# A Nanobody on the Helical Face of an Antirestriction Protein

Let's begin with the surface our binder covers. It is a largely hydrophobic patch on an antirestriction protein from an unclassified Paraburkholderia, formed by two helical stretches and the loops that adjoin them. The binder is a nanobody of 112 residues.

Here is the target: MARKKPAGIVAKLVPESRRLRFLPKMLGKFLWPVAENLVYSCAAKLSPEYAHGAWNFYELSNGSFYLAPRAPERMTLRIEGNQFDSTMSADAAGITISLFVLNRLIWTIHEQGGNYDPQVEQYYALREYAKQHAEGGLILRAID

And here is the starting nanobody: EVQLVESGGGLVQAGGSLRLSCVASGIDLSKHLFAWYRQPPGNERDWVATIMGDLTAYADSVKGRFTVSRDNAKNTLYLQMNSLEPEDTATYYCWDANSEIWGQGTLVTVSS

Here is the predicted structure of the unmutated complex.
Amino acid sequence: MARKKPAGIVAKLVPESRRLRFLPKMLGKFLWPVAENLVYSCAAKLSPEYAHGAWNFYELSNGSFYLAPRAPERMTLRIEGNQFDSTMSADAAGITISLFVLNRLIWTIHEQGGNYDPQVEQYYALREYAKQHAEGGLILRAID
Amino acid sequence: EVQLVESGGGLVQAGGSLRLSCVASGIDLSKHLFAWYRQPPGNERDWVATIMGDLTAYADSVKGRFTVSRDNAKNTLYLQMNSLEPEDTATYYCWDANSEIWGQGTLVTVSS
């Protein structure tokens, strides 16, 4: 019996011509530089294979986004708080790192009396994409 | 009423240093999100630095030369600018993200 295929969330690679305006569009003029810095520092903290190279930016059809390293093709993430130590694609690692960063922004904005509602929406929209991802089990376990 | 007042701008030779101040009133600076922007002559306002809680971030053009900080007892935000270059010439603004209020700006001119 064939199940009705649910409408999927589509990830679109942000082309080079739009990169400078992408993070400001998604996060606003204030948050985008902090978010980008957190992505790189989080990658360095969680993964010994992180090579400090270029990253791809992805816009999701449900209004969220994520960043993922272009290399290496596979990365080990080690997250002691969740007792997680597994290898995944760079794409899945990027989604995981982006979820951690959005969560960090939410809590910092909350502690500073700001409006964190847009970031909560982005967090859960990205988490919905993670559920449909081929490595969704690994991603969700990493952020648990 | 929220008010931000910048000061500390002026004329400085290339390679020199300046510290800008932004005094806040009507808010508790320790509980707000702040950024420094600059507007070079004839150009748009560009982001320089952000401070939010214990997190900071800097534009690539100023990394390693500029440092943002704050003194909560004086309700004052600072921008320490070292190794200044002529391209740093601009009016510098502090901005409170929570209230979306800008200061009046302070002019920095870096001569070669």

We number straight along each chain, with no antibody numbering scheme. Every structure and every effect you will hear about is computed from a model of the interface, and none is measured.

At the outset, the binder's L33, A35, T50, M52, W95 and A97 gather around the target's F30. Its CDR2 loop lies along the target's V34, while CDR3 reaches the backbone of the target's Q112 and G113. Each variant makes one change to the best design so far, which I'll call the template.

## The edges of the patch, at CDR2 and CDR1

We start with A57S, in the binder's CDR2, where alanine rests against the target's P33 and V34. The A57S form is predicted to grip the target about as tightly as the template does. Serine keeps the V34 contact and forms hydrogen bonds to the target's N37 and the backbone of P33. Those groups could also bond to water, which may be why the new bonds bring no net gain. Alanine stays.

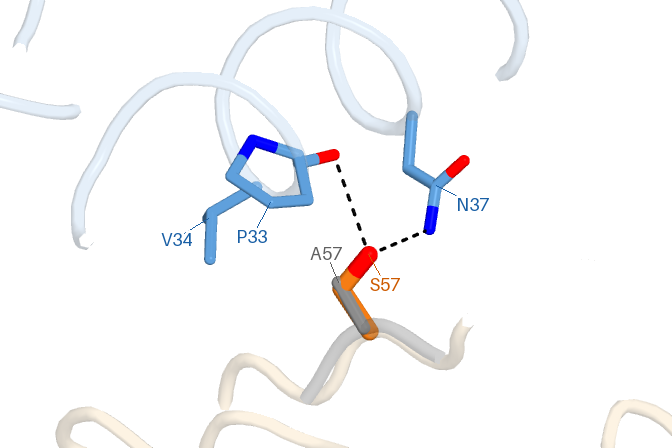
A57S beside the target's P33, V34 and N37, with the old side chain in gray, the new one in orange and target residues in blue. Here and below, any dashes link polar atoms that lie close in one sampled model; the text goes by what most predictions agree on, which may be fewer bonds.

Now over to CDR1 for K31F. The binder's lysine only grazes the target's Q112 and G113. In the prediction, K31F makes the nanobody bind no differently to speak of. Phenylalanine brushes the same two residues, plus the target's E111. A ring needs a surface to lie against, and this position seems too peripheral to offer one, so we keep lysine.

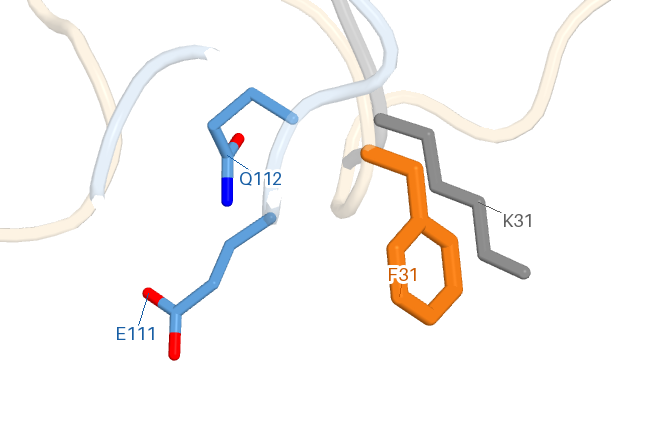
K31F with the target's E111 and Q112.

K31Q replaces that same lightly touching lysine with a neutral, polar side chain. This variant's computed affinity stays roughly level with the template's. Glutamine also just skims the target's E111, Q112 and G113, and a few CDR2 contacts rearrange. With charged, aromatic and polar residues all faring alike, I infer that the binder's position 31 contributes little. The template is still our starting sequence.

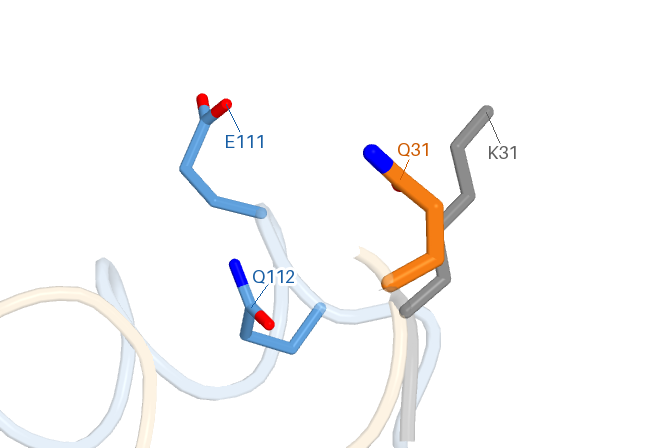
K31Q with the target's E111 and Q112.

## Around the target's F30 and V34

Next comes W95Y, at the base of the binder's CDR3, where tryptophan lies against the target's F30. Placed in the template, W95Y shifts predicted binding favorably. Tyrosine still meets F30. Farther off, the binder's A57 picks up the target's N37 and lets go of P33, and the binder's L55 leaves V34. These contacts don't clearly explain the gain, though a smaller aromatic ring may sit more comfortably beside F30. Y95 joins the template.

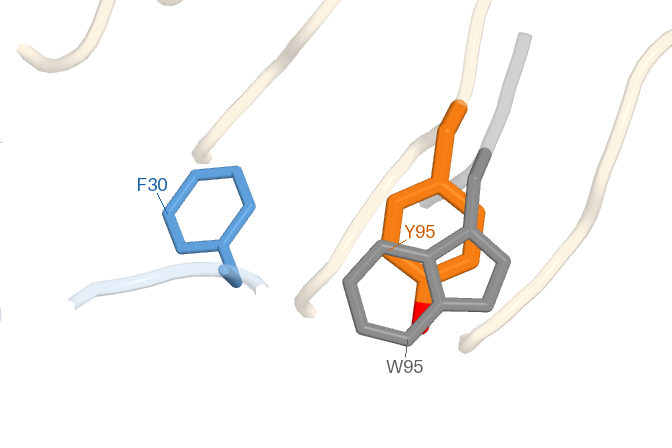
W95Y next to the target's F30.

We return to CDR2 with A57L. The binder's alanine now touches the target's V34 and N37. Set against the template, the A57L variant is modelled to be the superior binder. Leucine has the same two partners, and presumably covers them more fully than a methyl group can.

There are effects elsewhere, too. The binder's framework Y37 now lies against the target's K29 and hydrogen-bonds to its backbone, and the binder's Y95 also reaches K29. Meanwhile the binder's L55 loses the target's L38 and R104. Part of the benefit may therefore come from the whole nanobody settling differently. We carry L57 forward.

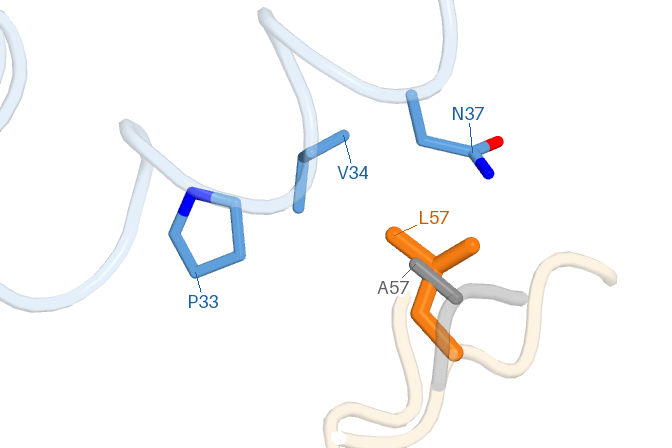
A57L among the target's P33, V34 and N37.

Y95E puts a negative charge where the binder's tyrosine contacts the target's K29 and F30. The Y95E form is expected to hold the target far less tightly. Glutamate does make a salt bridge with K29, and it still touches F30. But the binder's T50 loses F30, and its L33 loses the target's I109 and Q112, while CDR2 gains contacts with P33 and V34. The likely lesson is that an ion pair cannot repay the cost of removing a ring and placing a charge against a hydrophobic group. Tyrosine stays.

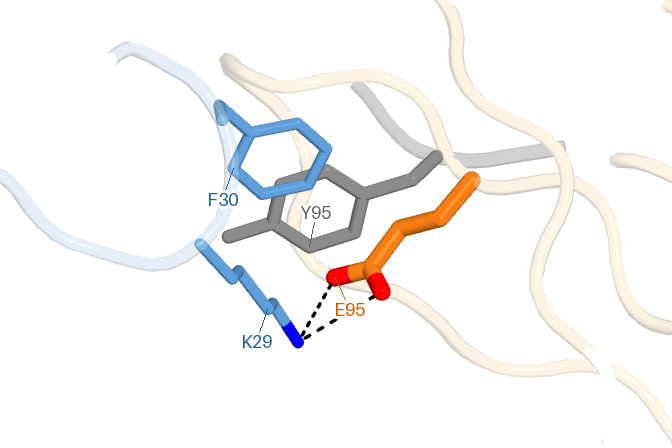
Y95E with the target's K29 and F30.

Now consider T50I, in CDR2, where the binder's threonine sits against the target's F30 and V34. According to the model, T50I makes the nanobody bind better. Isoleucine keeps both contacts and adds the target's P33. The binder's L57 also reaches P33, and its M52 reaches the target's L105. Isoleucine branches just as threonine does, but it is a little longer and has no hydroxyl, which probably suits a niche among three nonpolar residues. I50 goes into the template.

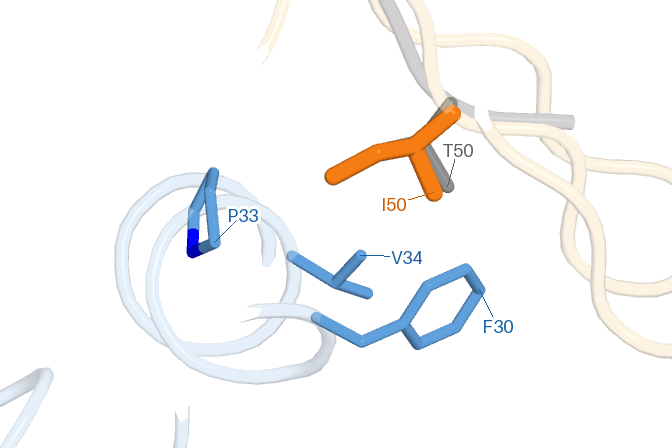
T50I among the target's F30, P33 and V34.

In CDR1 we have L33T. The binder's leucine spans the target's F30 on one side of the patch and I109 and Q112 on the other. The variant's predicted affinity sinks far below the template's. Threonine keeps F30 and hydrogen-bonds to Q112, but no longer reaches I109. The binder's M52 also loses the target's F30 and L105, and the binder's Y37 no longer packs against K29. It looks as though leucine's shape supports the packing around it, and a short, branched side chain cannot do the same. We keep leucine.

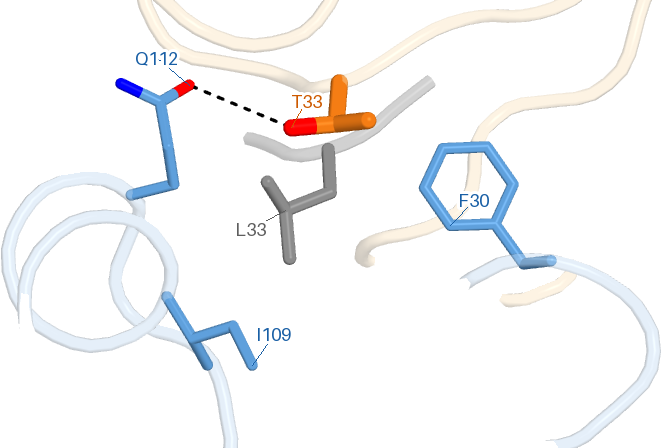
L33T with the target's F30, I109 and Q112.

I50W brings the largest side chain to the spot where the binder's isoleucine meets the target's F30, P33 and V34. In the template, this change shifts computed binding very unfavorably. The model cannot place the nanobody on the target with any confidence, so I have no new contacts to describe. Plausibly the double ring is too big for the niche and keeps the surfaces from closing. Isoleucine remains.

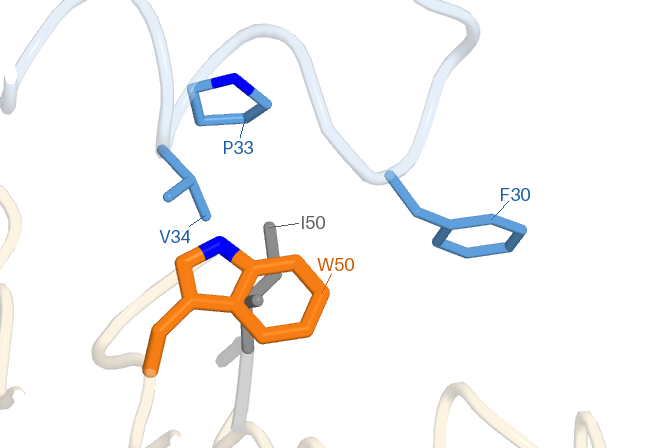
I50W with the target's F30, P33 and V34.

## The CDR3 loop and the CDR2 flank

Let's move to N98H, in CDR3. The binder's asparagine hydrogen-bonds to the backbone of the target's Q112 and G113. When we compare this variant with the template, their predicted binding is hard to tell apart. Histidine gives up those bonds and only brushes the target's G114, and the binder's L33 slips off I109. So the hydrogen bonds at this edge seem dispensable, perhaps because water readily replaces them. With nothing gained, N98 stays.

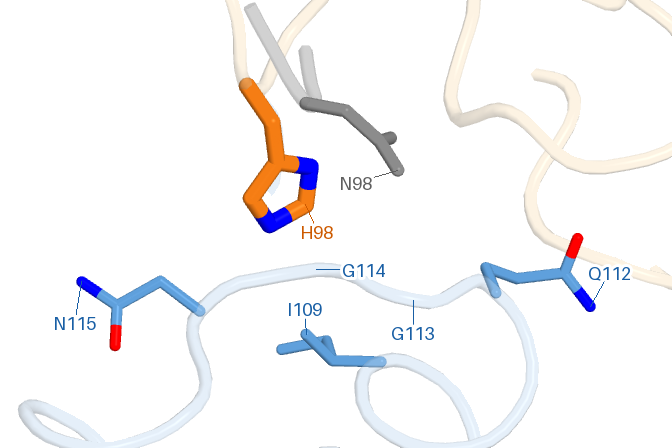
N98H near the target's I109, Q112, G113, G114 and N115.

L57I swaps one isomer for another in CDR2, where the binder's leucine covers the target's P33, V34 and N37. The L57I form is modelled to grip just about as tightly. Isoleucine touches all three, although the binder's M52 loses the target's F30 and its Y95 loses K29. This site appears to care more about nonpolar bulk than about where the chain branches. The template keeps leucine.

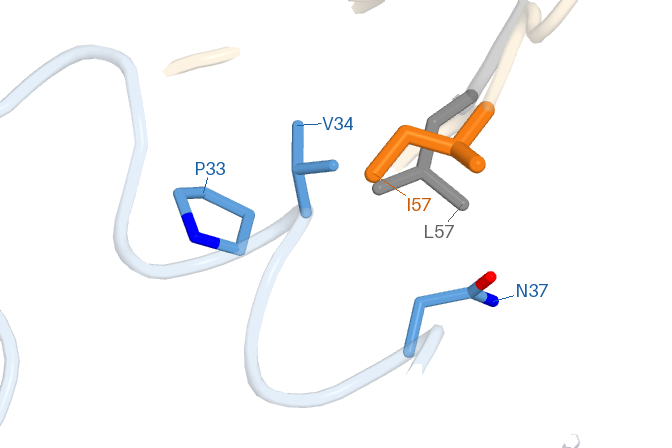
L57I against the target's P33, V34 and N37.

Two residues away is L55I. By now the binder's L55 has only glancing contact with the target's V34 and N37. L55I is predicted to leave the nanobody binding much as before. Isoleucine settles against the target's V34 and L38, and the binder's D54 forms a salt bridge with the target's R104, as it did in the starting design. The added contacts bring no clear advantage, which suggests that this flank carries little of the load. We stay with L55.

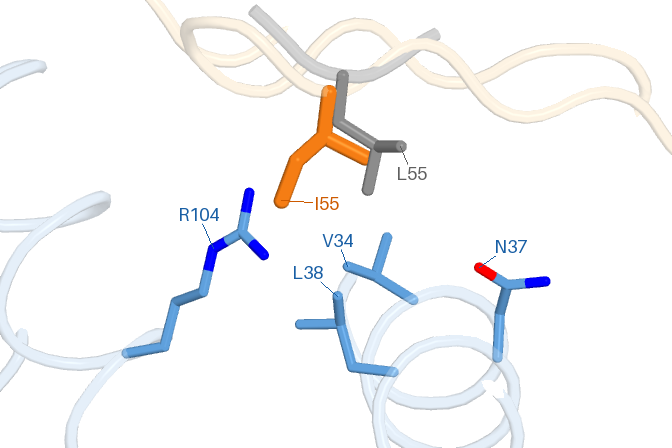
L55I with the target's V34, N37, L38 and R104.

## On either side of the target's F30

L33I makes the same isomer swap in CDR1, where the binder's leucine touches the target's F30, I109 and Q112. Here the computed affinity falls far below the template's. Isoleucine still touches all three, so its own partners don't explain the drop. But look at the other binder residues: M52 loses the target's F30 and L105, and Y37 stops packing against K29, just as with L33T. Threonine and isoleucine both branch at the first side-chain carbon, and leucine branches one carbon farther out. I infer that early branching disturbs the fit here, even in a fully hydrophobic residue. Leucine stays.

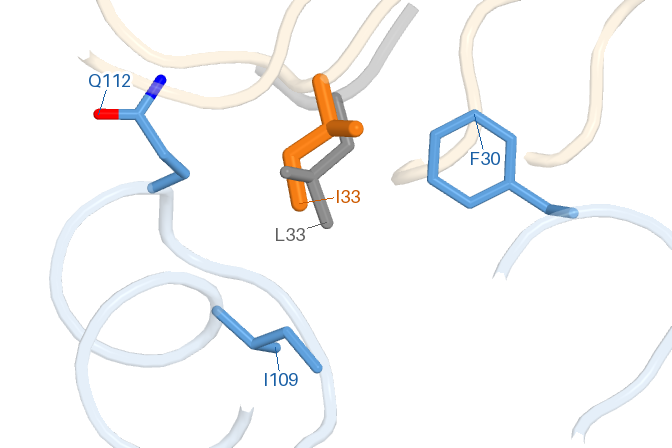
L33I with the target's F30, I109 and Q112.

I50A trims to a methyl group the binder side chain that contacts the target's F30, P33 and V34. This change shifts predicted binding unfavorably. Alanine reaches only F30. The binder's M52 loses the target's L31 and L105, and its Y37 no longer packs on K29. A new hydrogen bond runs from the binder's G53 backbone to the target's Q112, and the binder's L57 meets L38, but these apparently don't make up for an underfilled niche. We keep isoleucine.

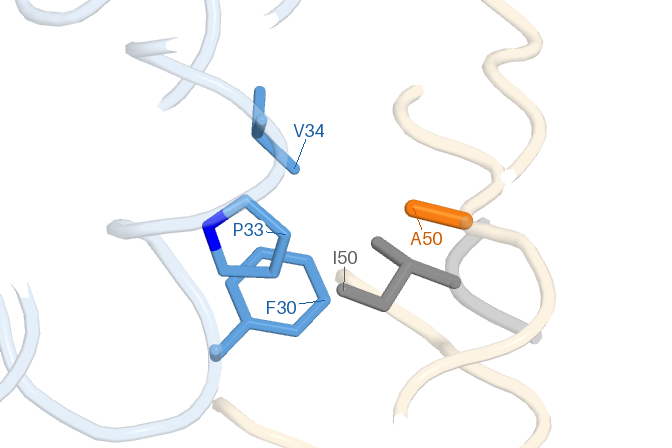
I50A with the target's F30, P33 and V34.

I50Y puts an aromatic ring and a hydroxyl in place of that same isoleucine, between the target's F30, P33 and V34. Set against the template, its binding is predicted to be far inferior. As with tryptophan, no reliable arrangement of the complex emerges. Taken together, the variants at the binder's position 50 suggest a space of limited size: alanine is too small, threonine too short or too polar, and the two rings too large. I50 stands.

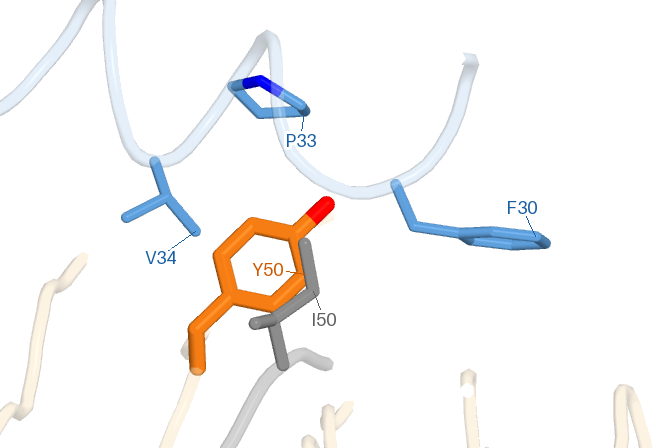
I50Y with the target's F30, P33 and V34.

## The interface as a whole

That leaves our best design, which carries W95Y, A57L and T50I. It is predicted to bind far better than the starting nanobody, and its interface is modelled with confidence.

Here is its sequence: EVQLVESGGGLVQAGGSLRLSCVASGIDLSKHLFAWYRQPPGNERDWVAIIMGDLTLYADSVKGRFTVSRDNAKNTLYLQMNSLEPEDTATYYCYDANSEIWGQGTLVTVSS

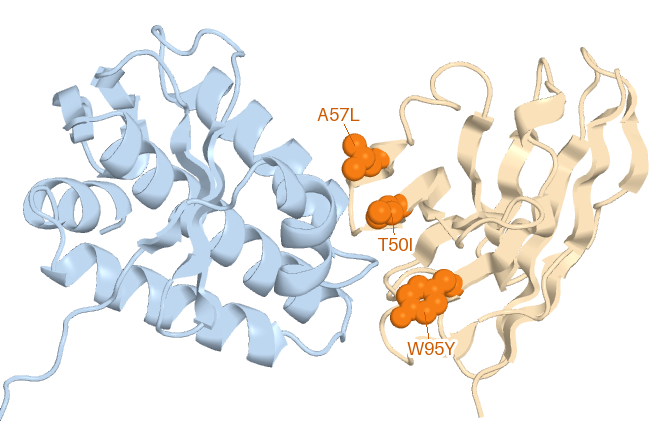
The whole final complex, with the target in pale blue, the binder in pale orange and the side chains that differ from the start as orange spheres.

So what does this target want? The predictions favor a close, mostly nonpolar enclosure of its F30, supplied by the binder's L33, A35, I50, M52, Y95 and A97. The binder's M52 also ties the target's two helices together, touching L31 and V34 on one and L105, T108 and I109 on the other. From the framework, W47 covers the target's W32 and P33, while Y37 and W102 flank its K29. Neither M52 nor these framework residues were varied, so their roles rest on contacts alone.

Among the binder positions we did vary, the predictions favor leucine specifically at 33, isoleucine at 50, tyrosine at 95, and either leucine or isoleucine at 57. Positions 31, 55 and 98 tolerate the changes tried without benefiting. The things to avoid are early branching at 33, a large ring or a very small side chain at 50, and a negative charge at 95. Above all, the models advise against trading well-fitted packing near the target's F30 for a hydrogen bond or a salt bridge.